The target is the HTH-type transcriptional regulator SarZ.

Target sequence: MNTDALKLENQLCFPLYACAKEVVRKYKPFLDEIGITYTQYITMMVLWEHRSINVKTLGEYLYLDSGTLTPLLKKLEGMGLIKRRRLETDERNVIVDLTEQGEKLKLDAVGIPEKIGACISLEEEEAKTLYRILYKILKQ

Starting nanobody, numbered sequentially along the chain: QVQLQESGGGLVQPGGSLRLSCAASGDIDSFISLGWYRQSPGKQRELVATIAQHGRKGHVYSVKGRFTISRENAKNAWYLQMNSLKPEDTGVYYCHAVSFLFRPSWGQGTQVTVSS

A model of the two together, with the target as the first chain:
Amino acid sequence: MNTDALKLENQLCFPLYACAKEVVRKYKPFLDEIGITYTQYITMMVLWEHRSINVKTLGEYLYLDSGTLTPLLKKLEGMGLIKRRRLETDERNVIVDLTEQGEKLKLDAVGIPEKIGACISLEEEEAKTLYRILYKILKQ
Amino acid sequence: QVQLQESGGGLVQPGGSLRLSCAASGDIDSFISLGWYRQSPGKQRELVATIAQHGRKGHVYSVKGRFTISRENAKNAWYLQMNSLKPEDTGVYYCHAVSFLFRPSWGQGTQVTVSS
């Protein structure tokens, strides 16, 4: 029986987990300055691009289920950054709209990607390879 | 420096169809995302559709179900199939690509006019 696969240093899954936590930790000082968490930040990134999106599609973009997404959206709405509305003819189709206050927050956030890039320095070919591997894993 | 060239714009009646093409001078698999934007007279340039390098397509709400983005790596091209066109779809359409270093490239634009 081969037990080498049960050693921590022989794991690929553990460094993925550790890196994900570390990346979120590196965002925290920058996101604290604009008053949002990492999951709020990635949600706003989708809305800054799409401006209006249904909740199901938003969850697909973020790899988040409704149990996580509903309280997240409630909090963002309470902060005035988004609004939720139901379609009159389809109560299960909830649309998330970016507010003017949510749009203005984008201006405060524009520098964050560069700051994170300085903390997590990758060459272009490394970034391209990592992107491909991560999304290959996510589609499995 | 990668160059982008749109084609396929024109005049079409409401309810009609057009297919826009963007030809790139380089390998489009080297971009993190490909997309289409449009600008109506007096309005800001707005997103229409994207396709990520990993394959996910995104369409803005106003065109979902009517427009479809697609890509053809062998031809270094991507497309916007536009069906059930409405007068509010009138504008200049720009192809757009972003590198893995987040540098954008834009086409020059192609006019789409939806009018009786």
């Amino acid at each position: 029986m081969n037990t080498d696969a049960l050693k921590l240093e022989n794991q690929l899954c553990f460094p993925l987990y550790a890196c994900a936590k570390e990346v979120v930790r590196k965002y925290k000082p920058f996101l604290d300055e604009i008053g949002i968490t990492y999951t709020q930040y990635i949600t706003m990134m989708v809305l800054w691009e799409h401006r209006s999106i249904n909740v199901k599609t938003l969850g697909e973009y973020l790899y988040l289920d409704s149990g996580t997404l509903t309280p997240l959206l409630k909090k963002l709405e309470g902060m005035g950054l988004i609004k939720r509305r139901r379609l009159e003819t389809d109560e299960r189709n909830v649309i998330v709209d970016l507010t003017e206050q949510g749009e203005k927050l984008k201006l405060d956030a524009v520098g964050i990607p560069e700051k994170i890039g300085a903390c997590i320095s990758l060459e272009e070919e490394e970034a391209k390879t990592l992107y491909r591997i991560l999304y290959k894993i996510l589609k499995q | 420096q990668v160059q982008l060239q749109e084609s396929g714009g024109g005049l079409v009646q409401p309810g009609g169809s057009l297919r826009l093409s963007c030809a790139a001078s380089g390998d489009i698999d080297s971009f993190i995302s490909l997309g289409w934007y449009r600008q109506s007279p007096g309005k800001q340039r707005e997103l229409v559709a994207t396709i990520a390098q990993h394959g996910r397509k995104g369409h803005v709400y106003s065109v979902k179900g009517r427009f479809t983005i697609s890509r053809e790596n062998a031809k270094n091209a991507w497309y916007l199939q536009m069906n059930s066109l409405k007068p509010e779809d009138t504008g200049v359409y720009y192809c757009h690509a972003v590198s893995f270093l987040f540098r954008p490239s834009w086409g020059q634009g192609t006019q789409v006019t939806v009018s009786s």

All structures and outcomes here come from computational predictions assessed at the binding interface, not from measurements.

## Mutant 1

Is the Q53->H, K57->R mutant predicted to retain less affinity than the starting nanobody? No, it holds more. In CDR2, H53 lies against target Y131 as the glutamine did, and R57, like the lysine, only grazes target Y61. Elsewhere, binder D29 gains a salt bridge to target K128. Histidine's ring may suit the tyrosine, though neither substitution is tested alone. Both carry forward into the new parent sequence.

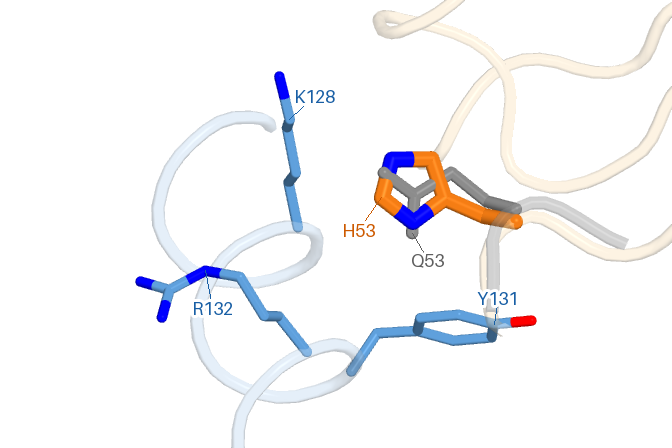
Q53->H with target K128, Y131 and R132, showing the old side chain in gray, the new one in orange and target residues in blue. The close-ups each come from a single predicted structure, whose polar contacts are dashed; the discussion ignores those that don't recur across predictions.

## Mutant 2

If we make H54->F and L101->R, do we lose predicted affinity? Yes, it falls sharply. In the parent sequence, H54 of CDR2 rests against target Y131 and Y135, and L101 of CDR3 against target E124. Arginine might seem a natural partner for that glutamate, but the mutant cannot be placed reliably on the target, so there are no new contacts to explain the loss.

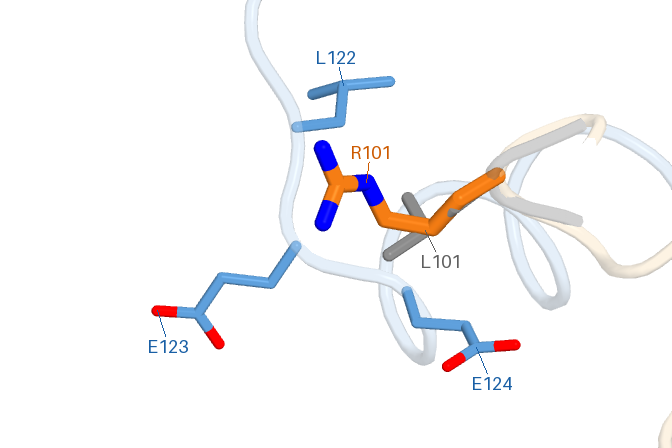
L101->R laid onto the parent pose, with target L122, E123 and E124.

## Mutant 3

What do H54->A and R56->I do to the modelled strength of the complex? They weaken it greatly. Alanine loses H54's hold on the tyrosines. R56, in CDR2, leaned on target Y61 and hydrogen-bonded to target Y63 and the E60 backbone, bonds an isoleucine side chain cannot make. The binder shifts, bringing I56 to target Y131. CDR3 gains contacts, but framework L47 and Y61 leave target E49 and I95, respectively.

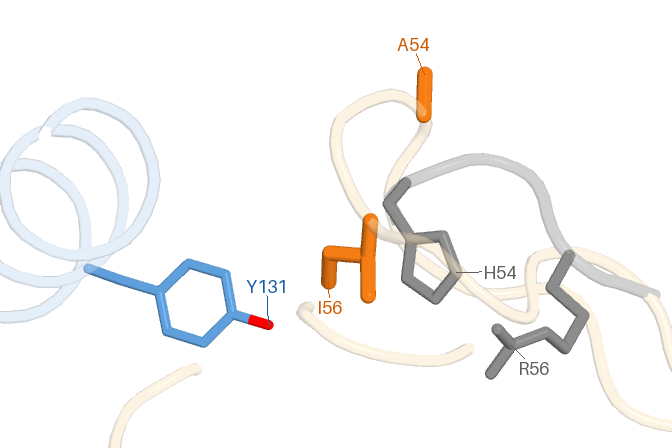
R56->I and H54->A with target Y131, the old binder laid onto the new pose.

## Mutant 4

Do S30->A and R56->Y help or harm predicted binding? They harm it badly. S30 in CDR1 only brushed target E124, and alanine has no lasting contact. Y56 trades arginine's hydrogen bonds for a place beside target Y131 and Y135. Binder R103 gains a salt bridge to target E124, while binder Y61 leaves target I95. Arginine may help anchor the binder around target E60, Y61 and Y63.

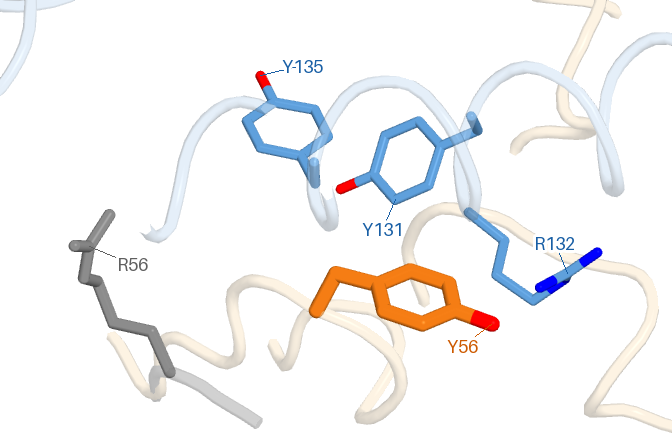
R56->Y with target Y131, R132 and Y135, the old binder laid onto the new pose.

## Mutant 5

Is the T50->L, H53->K mutant expected to retain less affinity than the parent sequence? Yes, far less. These CDR2 substitutions replace a threonine at the fringe of target E49 and the ring lying on target Y131. No dependable pose emerges. Lysine might be unwelcome so near target K128, but the leucine could also be responsible.

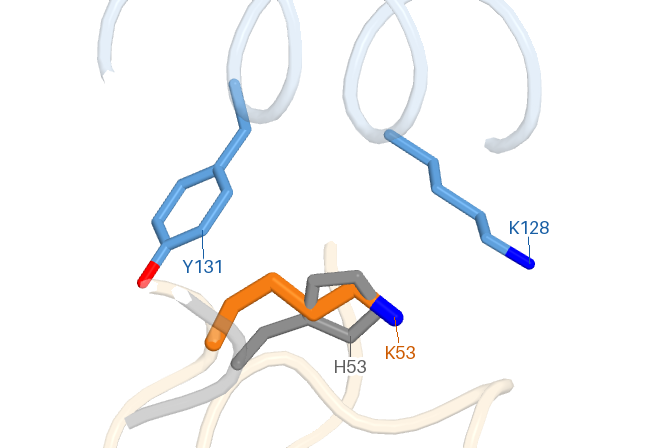
H53->K laid onto the parent pose, with target K128 and Y131.

## Mutant 6

Do we lose computed affinity with F100->V and L101->P? Yes, a great deal. In CDR3, F100 covered A127, K128 and Y131 on a target helix, with L101 alongside at target E124. The mutant's placement is uncertain. Valine offers less surface than phenylalanine and proline restricts the backbone, so either could disturb the loop's fit.

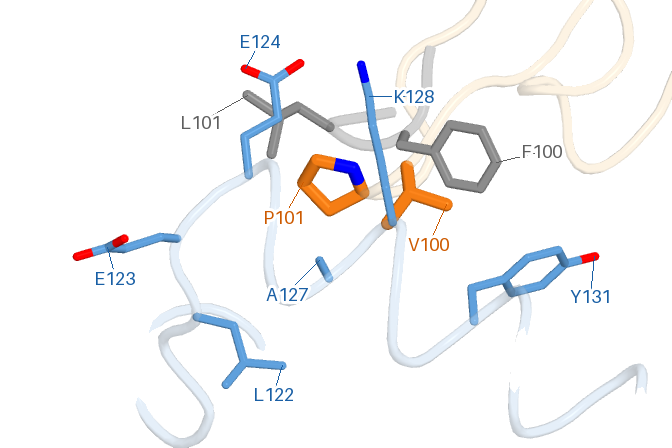
F100->V and L101->P with target L122, E123, E124, A127, K128 and Y131.

## Mutant 7

What do H53->V and S99->N do to the predicted strength of the complex? They weaken it severely. H53 sat against target Y131, while S99 in CDR3 just reached target E124. With no trustworthy model of the bound mutant, the cause is unclear, though short, branched valine may be a poor stand-in for a flat ring.

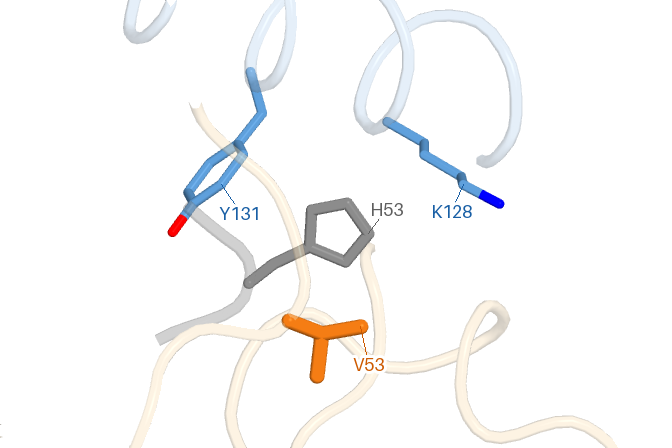
H53->V laid onto the parent pose, with target K128 and Y131.

## Mutant 8

Do D29->E and G58->S help or harm modelled binding? They harm it. In CDR1, the longer E29 keeps the charge, but a backbone hydrogen bond to target K128 replaces the salt bridge. In CDR2, where glycine skimmed target Y61, S58 hydrogen-bonds to target E49 and H50. Binder Y61 also loses target I95. The new bonds apparently do not make up for what is lost.

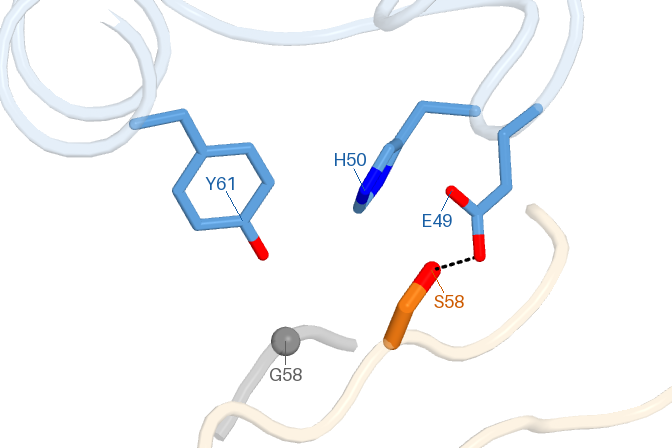
G58->S with target E49, H50 and Y61.

## Mutant 9

Is the D29->E, G58->R mutant predicted to keep less affinity than the parent sequence? Yes, much less. Neither D29's salt bridge to target K128 nor a replacement can be traced, because the binder finds no convincing position. The previous mutant also carries E29 and fares less badly, which suggests that arginine is harder than serine to accommodate at 58, beside target Y61.

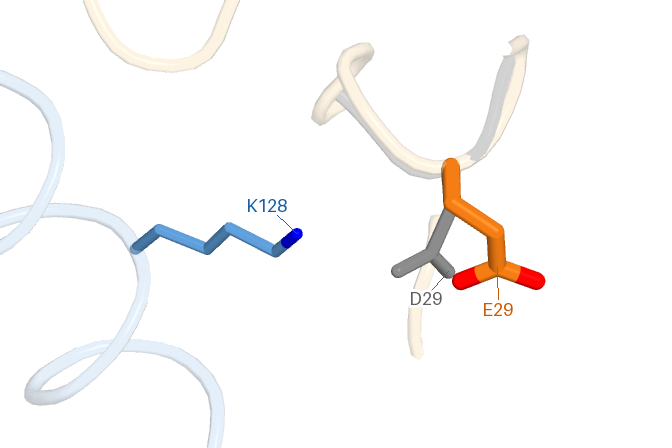
D29->E laid onto the parent pose, with target K128.

## Mutant 10

If we make H53->E and R57->T, do we lose predicted affinity? Yes, it drops steeply. The mutant gives up histidine's contact with target Y131 and arginine's faint one with target Y61, and its pose is unresolved. An acid near target K128 and R132 looks attractive on charge alone, but no benefit shows in this pairing.

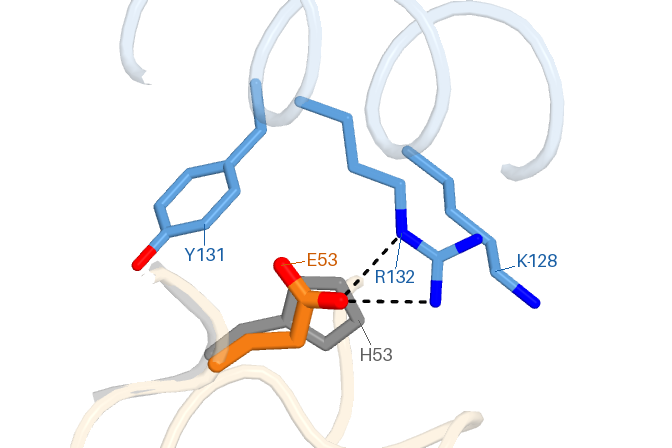
H53->E with target K128, Y131 and R132.

## Mutant 11

What do H53->L and S99->D do to the computed strength of the complex? They weaken it. Leucine preserves the contact with target Y131, but D99 puts a negative charge close to target E124, which serine merely skirted. Binder D29 also loses its salt bridge to target K128. Repulsion may contribute, although uncharged asparagine at 99 also appears in a weaker mutant.

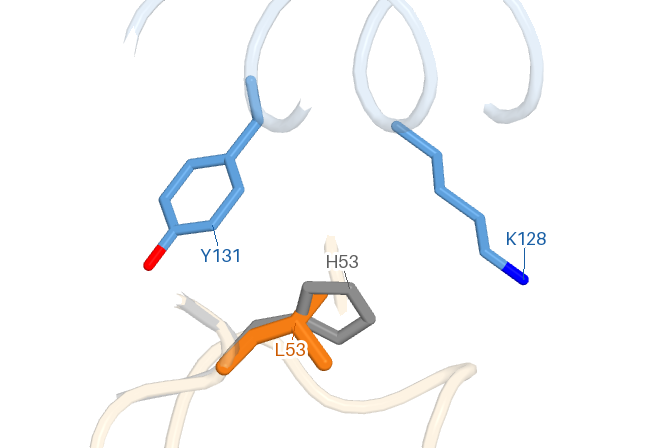
H53->L with target K128 and Y131.

## Mutant 12

Do T50->Y and G58->A help or harm predicted binding? They help. Two marginal CDR2 contacts become fuller ones: Y50 lies against target E49, and A58 against target Y61. The tyrosine ring and alanine's methyl group plausibly fill spare room without adding charge, though their shares cannot be separated. Both join H53 and R57 in the new parent sequence.

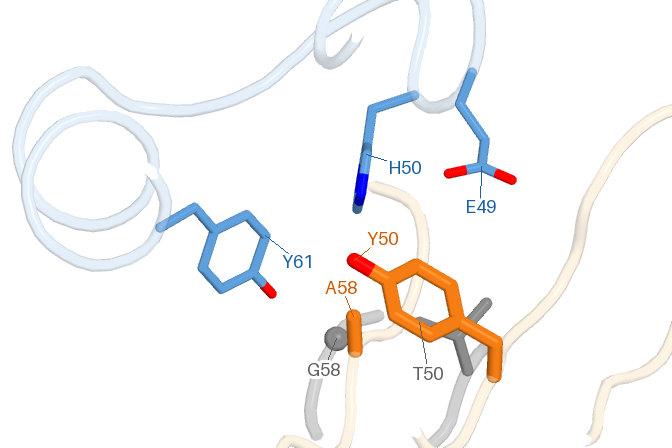
T50->Y and G58->A with target E49, H50 and Y61.

## Mutant 13

Is the I32->V, A58->D mutant expected to retain less affinity than this parent sequence? Yes, far less. In CDR1, the smaller V32 still meets target Y131. D58 touches target H50 and hydrogen-bonds to target Y61, where alanine simply nestled. CDR3 gains contacts, but binder Y61 loses target S52. An acid may sit poorly near target E49; together with the serine and arginine results, this suggests that 58 prefers something small and nonpolar.

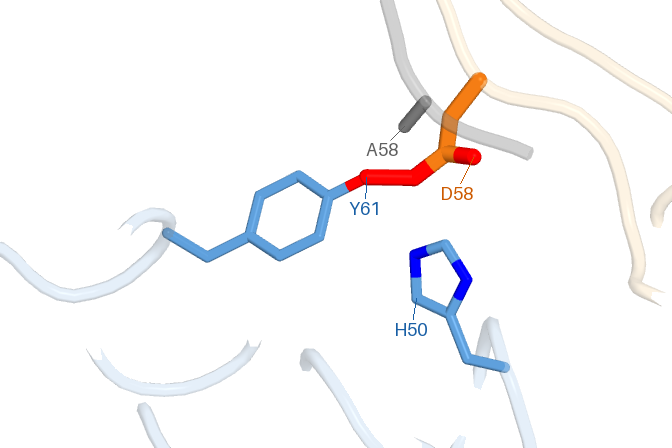
A58->D with target H50 and Y61.

## Mutant 14

Do we lose modelled affinity with H54->M and R56->Y? Yes, it falls. M54 keeps contact with target Y135 but loses Y131 and the backbone hydrogen bonds to target Y131 and K139. Y56 finds no stable partner, whereas arginine lay along target Y61 and bonded to its backbone. The binder moves, and CDR3 gains contacts at target E124 and I120. Binder L47, H53 and Y61 part from target E49, Y131 and S52, respectively, which probably outweighs those gains.

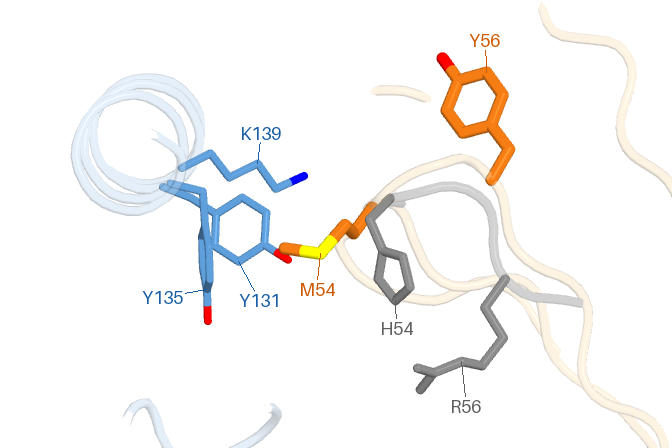
H54->M and R56->Y with target Y131, Y135 and K139, the old binder laid onto the new pose.

## Mutant 15

What do I32->V and S99->K do to the predicted strength of the complex? They weaken it greatly. I32 rested on target Y131, and S99 lay at the edge of target E124. Lysine could in principle pair with that glutamate, but no reliable bound arrangement appears. Every replacement tried at 99 is larger than serine, so space may be limited, though each comes with another substitution.

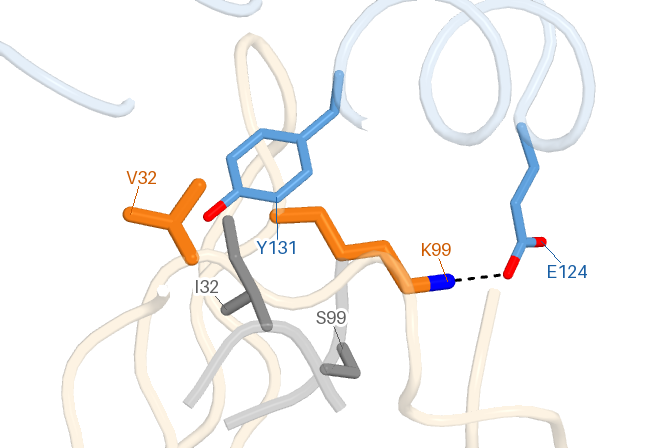
I32->V and S99->K with target E124 and Y131.

## What the target wants

The best design is mutant 12, carrying T50->Y, Q53->H, K57->R and G58->A. Its predicted binding is far better than that of the starting nanobody, with moderate confidence in the interface.

Final sequence: QVQLQESGGGLVQPGGSLRLSCAASGDIDSFISLGWYRQSPGKQRELVAYIAHHGRRAHVYSVKGRFTISRENAKNAWYLQMNSLKPEDTGVYYCHAVSFLFRPSWGQGTQVTVSS

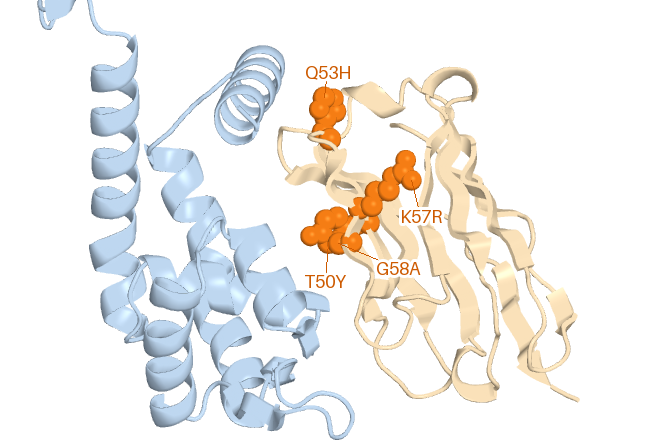
The whole final complex, with the target in pale blue, the binder in pale orange and side chains that differ from the start as orange spheres.

The predictions favor a binder that holds two patches. On the target helix running through E124, K128, Y131 and Y135, binder I32, H53, H54 and F100 gather around Y131, with H54 also reaching Y135 and K139. Rings suit 53, 54 and 100, specifically histidine at the first two. Aliphatic side chains suit 32 and 101, the latter against target E124, and aspartate at 29 pairs with target K128.

At the other patch, the models favor binder L47 and Y50 against target E49, and arginine at 56 and a small alanine at 58 against target Y61. Framework Y61 of the binder covers the target's strand residues S52 and I95.

Because substitutions come in pairs, the cautions for single positions are inferences. The predictions argue against replacing either histidine or R56, shrinking I32 or F100, lengthening D29, enlarging S99, or putting polar or charged side chains at 58. They also disfavor buying new hydrogen bonds or CDR3 contacts at the cost of the framework's hold on the target.